Side-chain swaps in an antibody Fv against a bacterial YheU family protein

Target sequence: MSEIDARLIEVPFEQLTPEALQGVLEEYCTRGGYESEISLESRIAEIRRRLAAGQARLVFDPEEGLVNVVERRV

Starting Fv: VH: EVQLVQSGAEVKKPGESLRISCKGSGYTSVLYLIEWVRQMPGKGLEWMGDIIIELGYTTYSPSFQGHVTISADKSISTAYLQWSSLKASDTAMYYCARRVVKGDRIKQYWGQGTLVTVSS VL: DIVMTQTPLSLPVTPGEPASISCKSSQSLLDPKRGINRLTWYLQKPGQSPQLLIYWASNRASGVPDRFSGSGSGTDFTLKISRVEAEDVGVYYCQNRPTWHRTFGQGTKLEIK

Backbone model:
Amino acid sequence: MSEIDARLIEVPFEQLTPEALQGVLEEYCTRGGYESEISLESRIAEIRRRLAAGQARLVFDPEEGLVNVVERRV
Amino acid sequence: EVQLVQSGAEVKKPGESLRISCKGSGYTSVLYLIEWVRQMPGKGLEWMGDIIIELGYTTYSPSFQGHVTISADKSISTAYLQWSSLKASDTAMYYCARRVVKGDRIKQYWGQGTLVTVSS
Amino acid sequence: DIVMTQTPLSLPVTPGEPASISCKSSQSLLDPKRGINRLTWYLQKPGQSPQLLIYWASNRASGVPDRFSGSGSGTDFTLKISRVEAEDVGVYYCQNRPTWHRTFGQGTKLEIK
């Protein structure tokens, strides 16, 4: 684990309830207002696929109160 | 609106166990921390540790590691602070707090405090 | 752990006059990725829970009067009250938040003399 900031917490997506995971991904995808072209459903489905494939991970920043989707290194 | 409601005051004897609670309600994120803060009579604030309710992940201040247990019941949005064997030095006010961050704005909500008195 | 040192510990003030509280940290609180200092100020009025005053060294929390201001960077921070009012009495705390272990300063008791 080489590049996590001083207070960043990896969240095993498998430990979230389906409702919790959906809510996290909805917040992530809609952060900062409207996206004009990409359906929310399609973007969430792609992130779910990448999480399941081990290509991405969830990282929680408790100081910002945010969960980010971060590429899995290597 | 976010509210944190703590359990009522406790009067205990040394050696007894105790669990106090902090129940959250109102606006909630899926993932958030509840922090515990101690204030001994006439003293300043001390950060004890925190918990991510949804995951049960805890972080303890070194001064409190092994002395208290922080836990949660996510089904009722409640965090707990627990002692297996109270000491007179545990006499203090205990607060819980939650920070809500949206963009560059921060709000912080505090429980009303739980007074724990431990005396022989 | 980061040590937070407040001065003065007791601050008697005449109403209408300014007040200034210093907070020094044993390590820099600057978050270089965000360009912010992760320093928080709280006020605890008599008989009340603490309340957030200032976050990120200089940002006033919602509902905090503009007579309160925070400044500083790195290891040296200051809270100022431009004109003290009776409702400002209480204990002021600084706190670092950029690490896993958060620590408070000792507190500064502001009193009307």
């Amino acid at each position: 684990m080489s590049e996590i900031d001083a207070r960043l917490i990896e969240v095993p997506f498998e430990q979230l309830t389906p409702e919790a995971l959906q809510g996290v991904l909805e917040e992530y995808c809609t952060r900062g207002g409207y996206e004009s072209e990409i359906s929310l459903e399609s973007r969430i489905a792609e992130i779910r696929r990448r999480l399941a494939a081990g290509q991405a991970r969830l990282v929680f920043d408790p100081e910002e109160g945010l969960v980010n989707v971060v590429e899995r290194r290597v | 609106e976010v509210q944190l409601v703590q359990s009522g005051a406790e009067v205990k004897k040394p050696g007894e166990s105790l669990r106090i609670s902090c129940k959250g309600s109102g606006y909630t994120s899926v993932l958030y921390l509840i922090e515990w803060v101690r204030q001994m009579p006439g003293k300043g604030l001390e950060w004890m540790g925190d918990i991510i309710i949804e995951l049960g992940y805890t972080t303890y201040s070194p001064s409190f590691q092994g002395h208290v247990t922080i836990s949660a019941d996510k089904s009722i949005s409640t965090a707990y602070l627990q002692w297996s064997s109270l000491k007179a030095s545990d006499t203090a006010m205990y607060y819980c707090a939650r920070r809500v961050v949206k963009g560059d704005r921060i709000k912080q909500y505090w429980g009303q405090g739980t007074l724990v008195t431990v005396s022989s | 752990d980061i040590v937070m040192t407040q001065t003065p510990l007791s601050l008697p003030v005449t109403p209408g006059e300014p007040a200034s509280i210093s907070c020094k940290s044993s390590q820099s609180l600057l978050d270089p990725k965000r360009g912010i200092n992760r320093l928080t100020w709280y006020l605890q009025k008599p008989g009340q829970s603490p309340q957030l005053l200032i976050y990120w060294a200089s940002n006033r929390a919602s509902g905090v009067p503009d007579r309160f201001s925070g400044s500083g960077s790195g290891t040296d921070f200051t809270l100022k009250i431009s004109r003290v009012e009776a409702e400002d009495v209480g204990v002021y705390y600084c706190q670092n938040r950029p690490t896993w272990h958060r620590t408070f300063g000792q507190g500064t008791k502001l009193e009307i003399k």

The site spans the target's N-terminal stretch around Arg7, a helix bearing Ala20 and Val24, and the strands bearing Phe60 and Val67, joined by an acidic loop. Numbering is sequential along each chain. Binder residues are marked VH or VL; all others are the target's. Every structure here, and every gain, loss or tie, is computed rather than measured.

Variant 1. Should the binder carry VH aspartate 50 to tyrosine, its predicted affinity falls. VH Asp50 forms a salt bridge with target Arg7, which a bulky, neutral ring cannot reproduce. That loss is a likely cause, but the variant cannot be placed reliably on the target. The starting design remains the current lead.

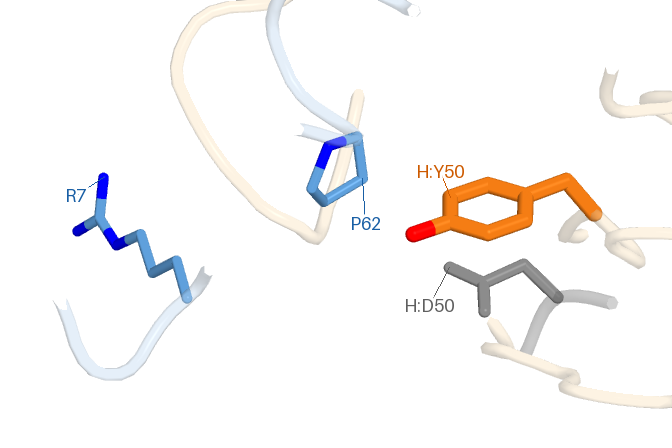
VH aspartate 50 to tyrosine near target Arg7 and Pro62, with the old side chain gray, the new one orange and target residues blue. Here and below, any dashes link polar atoms that lie close in one sampled model; some don't hold up in repeat predictions, and the text doesn't count them.

Variant 2. The VL arginine 38 to alanine form is predicted to perform better than the current lead. The arginine's salt bridge to target Glu64 disappears, and alanine makes no lasting contact. However, VL Lys33 now rests against Ala6 and Leu8, and VH Arg99 against Glu63. Removing a long, charged side chain may let its neighbors settle more favorably. The swap is carried forward.

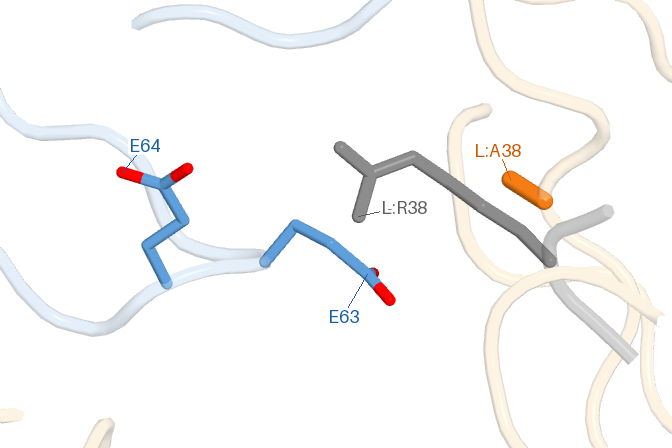
VL arginine 38 to alanine, with target Glu63 and Glu64.

Variant 3. Once VH leucine 31 to aspartate is introduced, the Fv is predicted to become a much weaker binder. The leucine sits against target Val11, Phe60 and Val67, a hydrophobic patch where a carboxylate would probably shed water without finding a partner. No dependable binding geometry emerges.

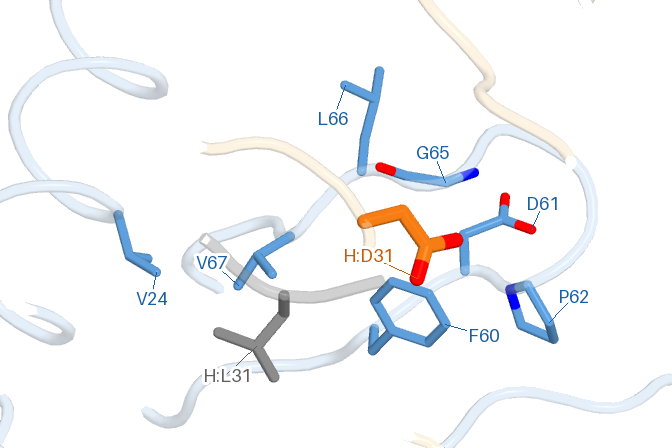
VH leucine 31 to aspartate, overlaid on the earlier pose near target Val24, Phe60 and Val67.

Variant 4. With VH tyrosine 57 to methionine, the binder is predicted to underperform the current lead. Methionine preserves the contact with target Ile9 but loses the hydrogen bond to Gln15. VL Trp56 gains a contact with Glu64, which apparently does not make up for the missing ring and hydroxyl.

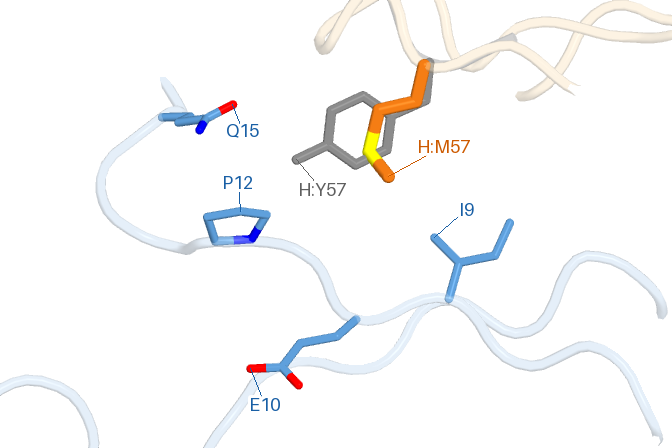
VH tyrosine 57 to methionine, with target Ile9, Pro12 and Gln15.

Variant 5. The variant combining VL proline 98 to isoleucine and VL tryptophan 100 to phenylalanine is predicted to bind less favorably than the current lead. The proline's backbone hydrogen bond to target Arg7 gives way to an isoleucine contact with Ile4. The tryptophan lies against Arg7, whereas phenylalanine only grazes Glu3 and Ala6. Other contacts shift too, but a looser hold on Arg7 is a plausible cause, through either swap.

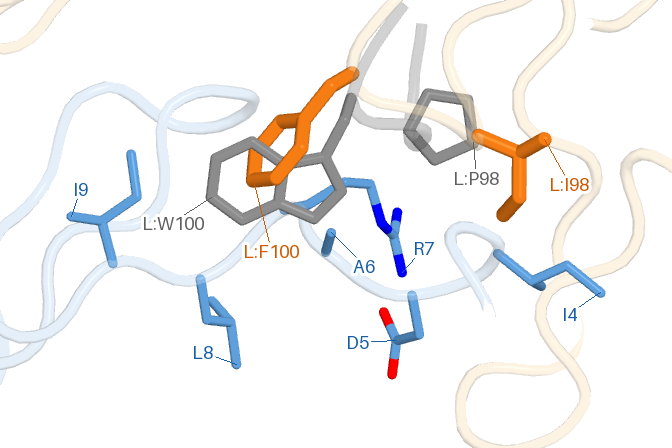
VL proline 98 to isoleucine and VL tryptophan 100 to phenylalanine, along target Ile4 to Ile9.

Variant 6. Should the binder carry VH valine 30 to proline and VL arginine 102 to tryptophan, its expected affinity rises. Proline covers the same helix residues as valine: target Ala20, Gly23 and Val24. VL Arg102 holds a positive charge close to target Arg7, while tryptophan packs against both Arg7 and Pro62. Trading repulsion for packing is an attractive explanation, though neither swap is tested alone. Both enter the current lead.

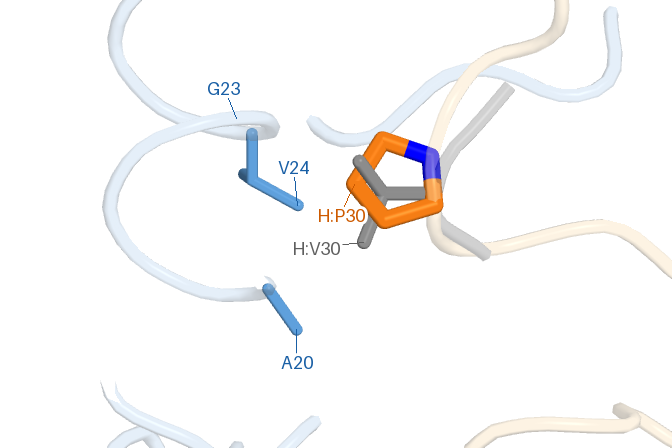
VH valine 30 to proline, with target Ala20, Gly23 and Val24.

Variant 7. The form with VL arginine 34 to threonine and VL proline 98 to asparagine is predicted to perform worse than the current lead. VL Arg34 now pairs with target Asp61, hydrogen-bonds to the Arg7 backbone and touches Leu8 and Glu63; threonine holds none of these. Asparagine only brushes Asp5 and Ala6, without the proline's backbone bond to Arg7. Either loss could matter.

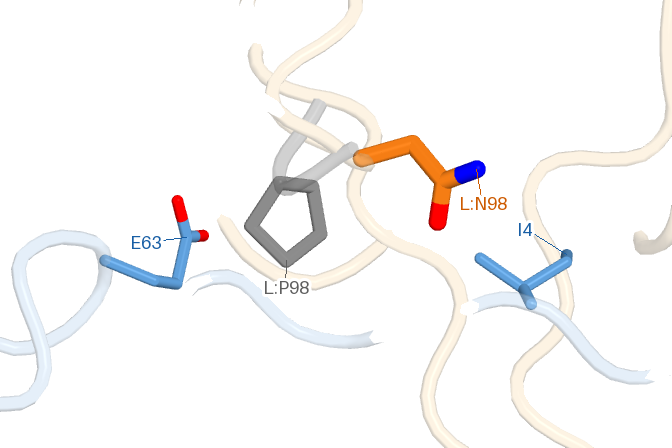
VL proline 98 to asparagine, with target Ile4 and Glu63.

Variant 8. Once VH leucine 33 to isoleucine and VH aspartate 50 to asparagine are introduced, computed binding becomes far weaker. Isoleucine keeps the contact with target Phe60, but neutral asparagine loses the Arg7 salt bridge. VH Thr59 also releases Arg7, which pairs with VL Asp31 instead. As in variant 1, the missing charge is suspect, although the isoleucine may contribute.

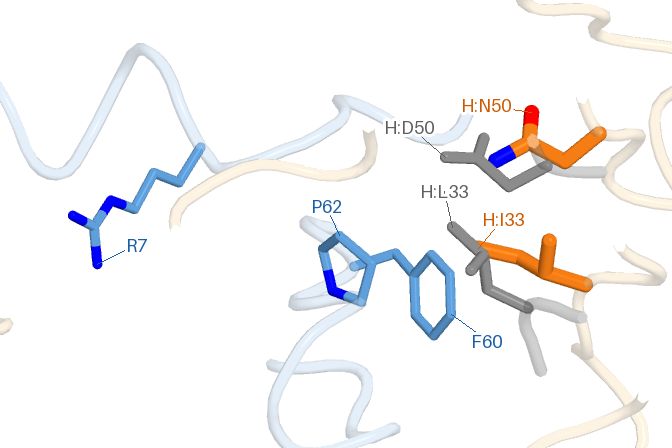
VH leucine 33 to isoleucine and VH aspartate 50 to asparagine, with target Arg7, Phe60 and Pro62.

Variant 9. With VH aspartate 50 to glutamine and VH tyrosine 57 to asparagine, the modelled binder underperforms the current lead by a wide margin. The swaps remove the charge facing target Arg7 and the ring that meets Ile9 and Gln15. The complex is too uncertain to show new contacts, but the result agrees with earlier swaps at both positions.

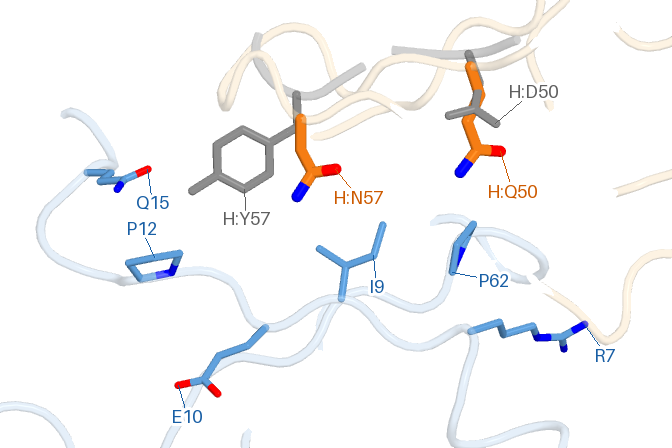
VH aspartate 50 to glutamine and VH tyrosine 57 to asparagine, with target Arg7, Ile9 and Gln15.

Variant 10. In the modelled complex, the VL alanine 38 to arginine variant is predicted to bind less favorably than the current lead. The restored arginine forms a salt bridge with target Asp61 and touches Glu63. Meanwhile VL Arg34 turns to Glu64 and loses its bond to the Arg7 backbone, and VL Lys33 leaves Ala6. The extra arginine seems to displace useful neighbors.

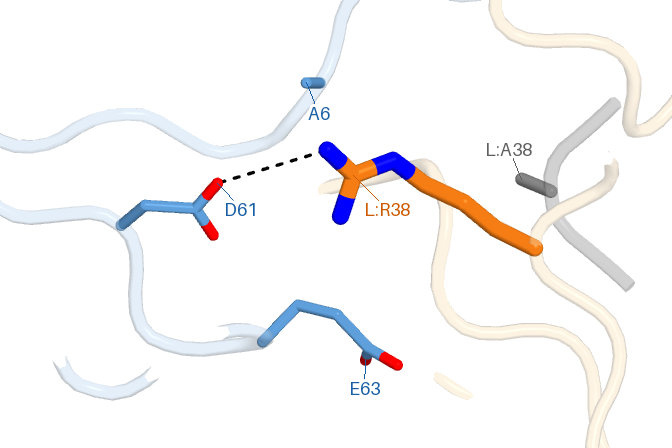
VL alanine 38 to arginine, with target Ala6, Asp61 and Glu63.

Variant 11. Should the binder carry VH serine 29 to glutamine, its predicted affinity holds about steady. Serine skims target Gly65, while the longer glutamine reaches Glu27. This contact, probably at the rim of the site, seems to add little, and the swap is not kept.

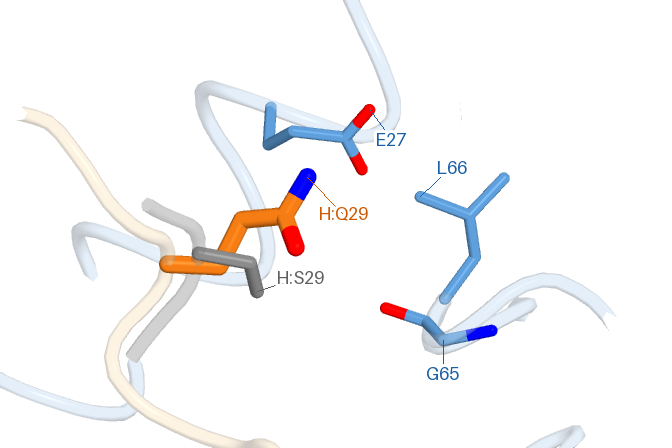
VH serine 29 to glutamine, with target Glu27, Gly65 and Leu66.

Variant 12. The form with VH threonine 59 to proline and VL serine 28 to glutamate is computed to perform far worse than the current lead. The threonine touches and hydrogen-bonds to target Arg7, whereas the serine hardly reaches Ile4. Proline lacks the hydroxyl and could distort the backbone, making it the likelier cause. Without a trustworthy pose or separate swaps, that remains an inference.

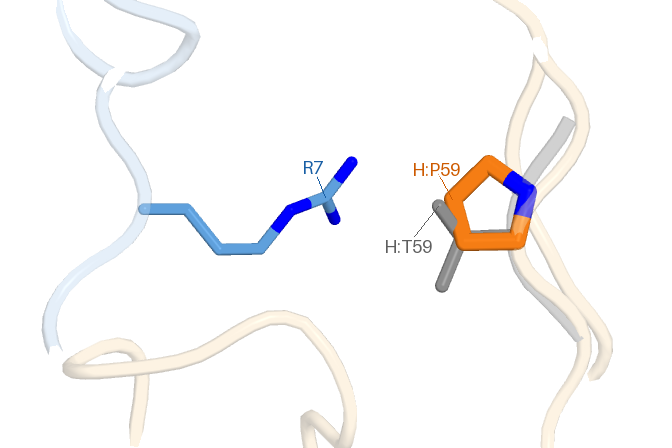
VH threonine 59 to proline, overlaid on the earlier pose near target Arg7.

Variant 13. Once VL proline 32 to threonine and VL arginine 34 to leucine are introduced, the Fv is expected to be a much weaker binder. The proline rests on target Glu3, and the arginine links Asp61 to the Arg7 backbone. Leucine can make neither polar bond, echoing variant 7, but no reliable pose shows how each swap is accommodated.

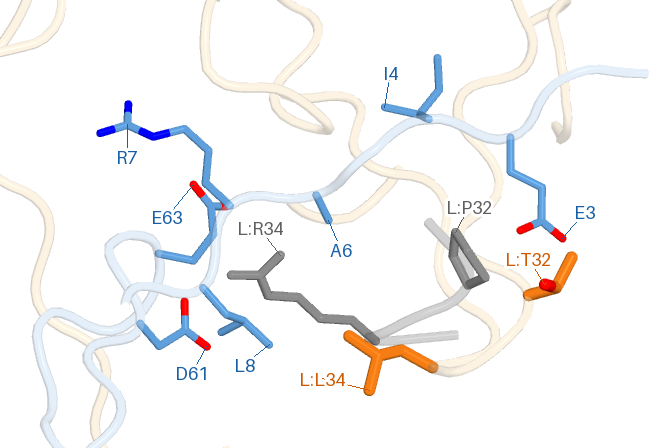
VL proline 32 to threonine and VL arginine 34 to leucine, overlaid on the earlier pose near target Glu3, Arg7 and Asp61.

Variant 14. With VH leucine 31 to isoleucine and VH valine 101 to leucine, the binder is predicted to outperform the current lead. VH Ile31 keeps target Phe60 and Val67, exchanging Val11 and Leu16 for Val24. VH Leu101 retains the backbone hydrogen bond to Glu64 and the packing against Glu64 and Leu66. A closer hydrophobic fit is possible, but the contacts do not clearly explain the gain. Both swaps are carried forward.

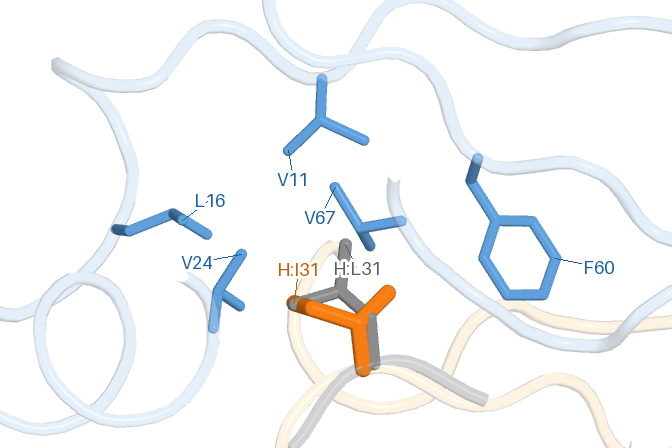
VH leucine 31 to isoleucine, with target Val11, Leu16, Val24, Phe60 and Val67.

Variant 15. The variant with VL alanine 38 to arginine and VL proline 98 to leucine is computed to bind less favorably than the current lead. Leucine keeps the target Ile4 contact and Arg7 backbone bond, and adds Ala6. Arginine touches Ala6 and again takes Asp61, while VL Arg34 pairs with Glu64 and VL Lys33 leaves Leu8. The resemblance to variant 10 points toward the arginine without clearing the leucine.

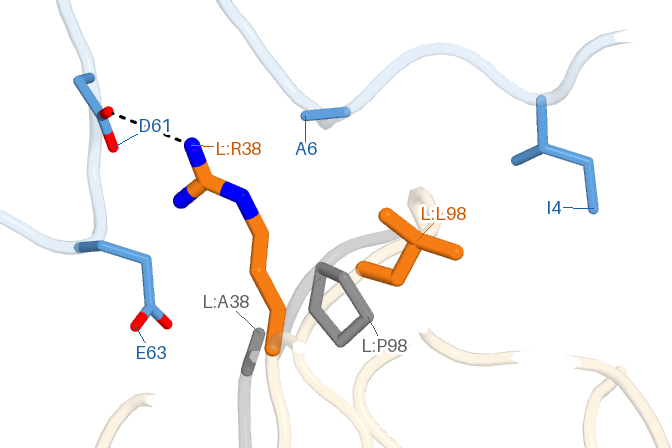
VL alanine 38 to arginine and VL proline 98 to leucine, with target Ile4, Ala6, Asp61 and Glu63.

Variant 16. Should the binder carry VL glutamine 27 to threonine, its computed affinity stays roughly level. Both side chains only graze target Ile4, so little changes at the interface. The current lead stands.

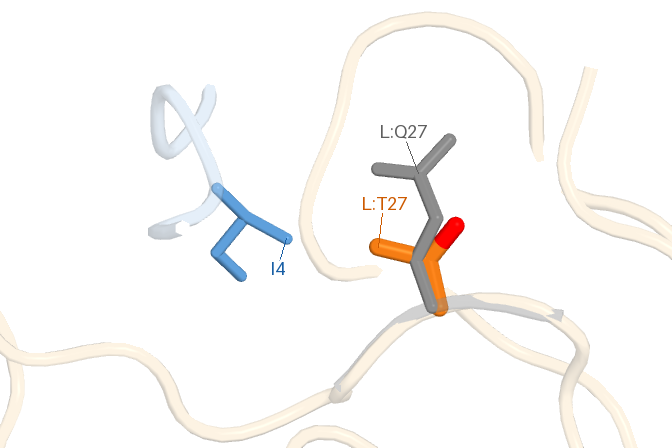
VL glutamine 27 to threonine, with target Ile4.

The best design overall is variant 14, carrying VH Pro30, Ile31 and Leu101 with VL Ala38 and Trp102. It is predicted to bind far better than the starting Fv, with moderate confidence in the modelled interface.

Final Fv: VH: EVQLVQSGAEVKKPGESLRISCKGSGYTSPIYLIEWVRQMPGKGLEWMGDIIIELGYTTYSPSFQGHVTISADKSISTAYLQWSSLKASDTAMYYCARRVLKGDRIKQYWGQGTLVTVSS VL: DIVMTQTPLSLPVTPGEPASISCKSSQSLLDPKRGINALTWYLQKPGQSPQLLIYWASNRASGVPDRFSGSGSGTDFTLKISRVEAEDVGVYYCQNRPTWHWTFGQGTKLEIK

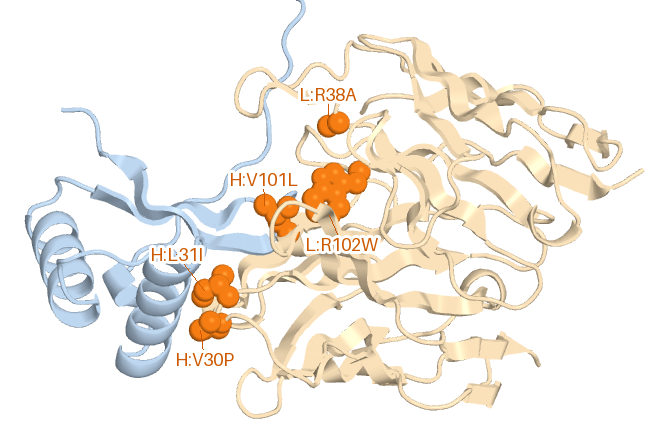
The final complex, with the target pale blue, the binder pale orange and side chains that differ from the start as orange spheres.

The predictions favor a binder that surrounds target Arg7: a negative charge at VH Asp50, a hydrogen bond from VH Thr59, aromatic packing from VL Trp100 and Trp102, and backbone bonds from VL Pro98 and Arg34. They also favor nonpolar side chains at VH 30 against the helix, VH 31 against Val24, Phe60 and Val67, and VH 101 against Leu66, with tyrosine at VH 57 beside Ile9.

At the acidic loop, the models favor well-placed arginines, with VL Arg34 on Asp61 and VH Arg99 and VL Arg97 on Glu63, but a small side chain at VL 38. They argue against arginine at VL 38 despite its salt bridge, neutralizing VH 50, putting aspartate into the hydrophobic patch and, more tentatively, leaving a positive charge beside Arg7.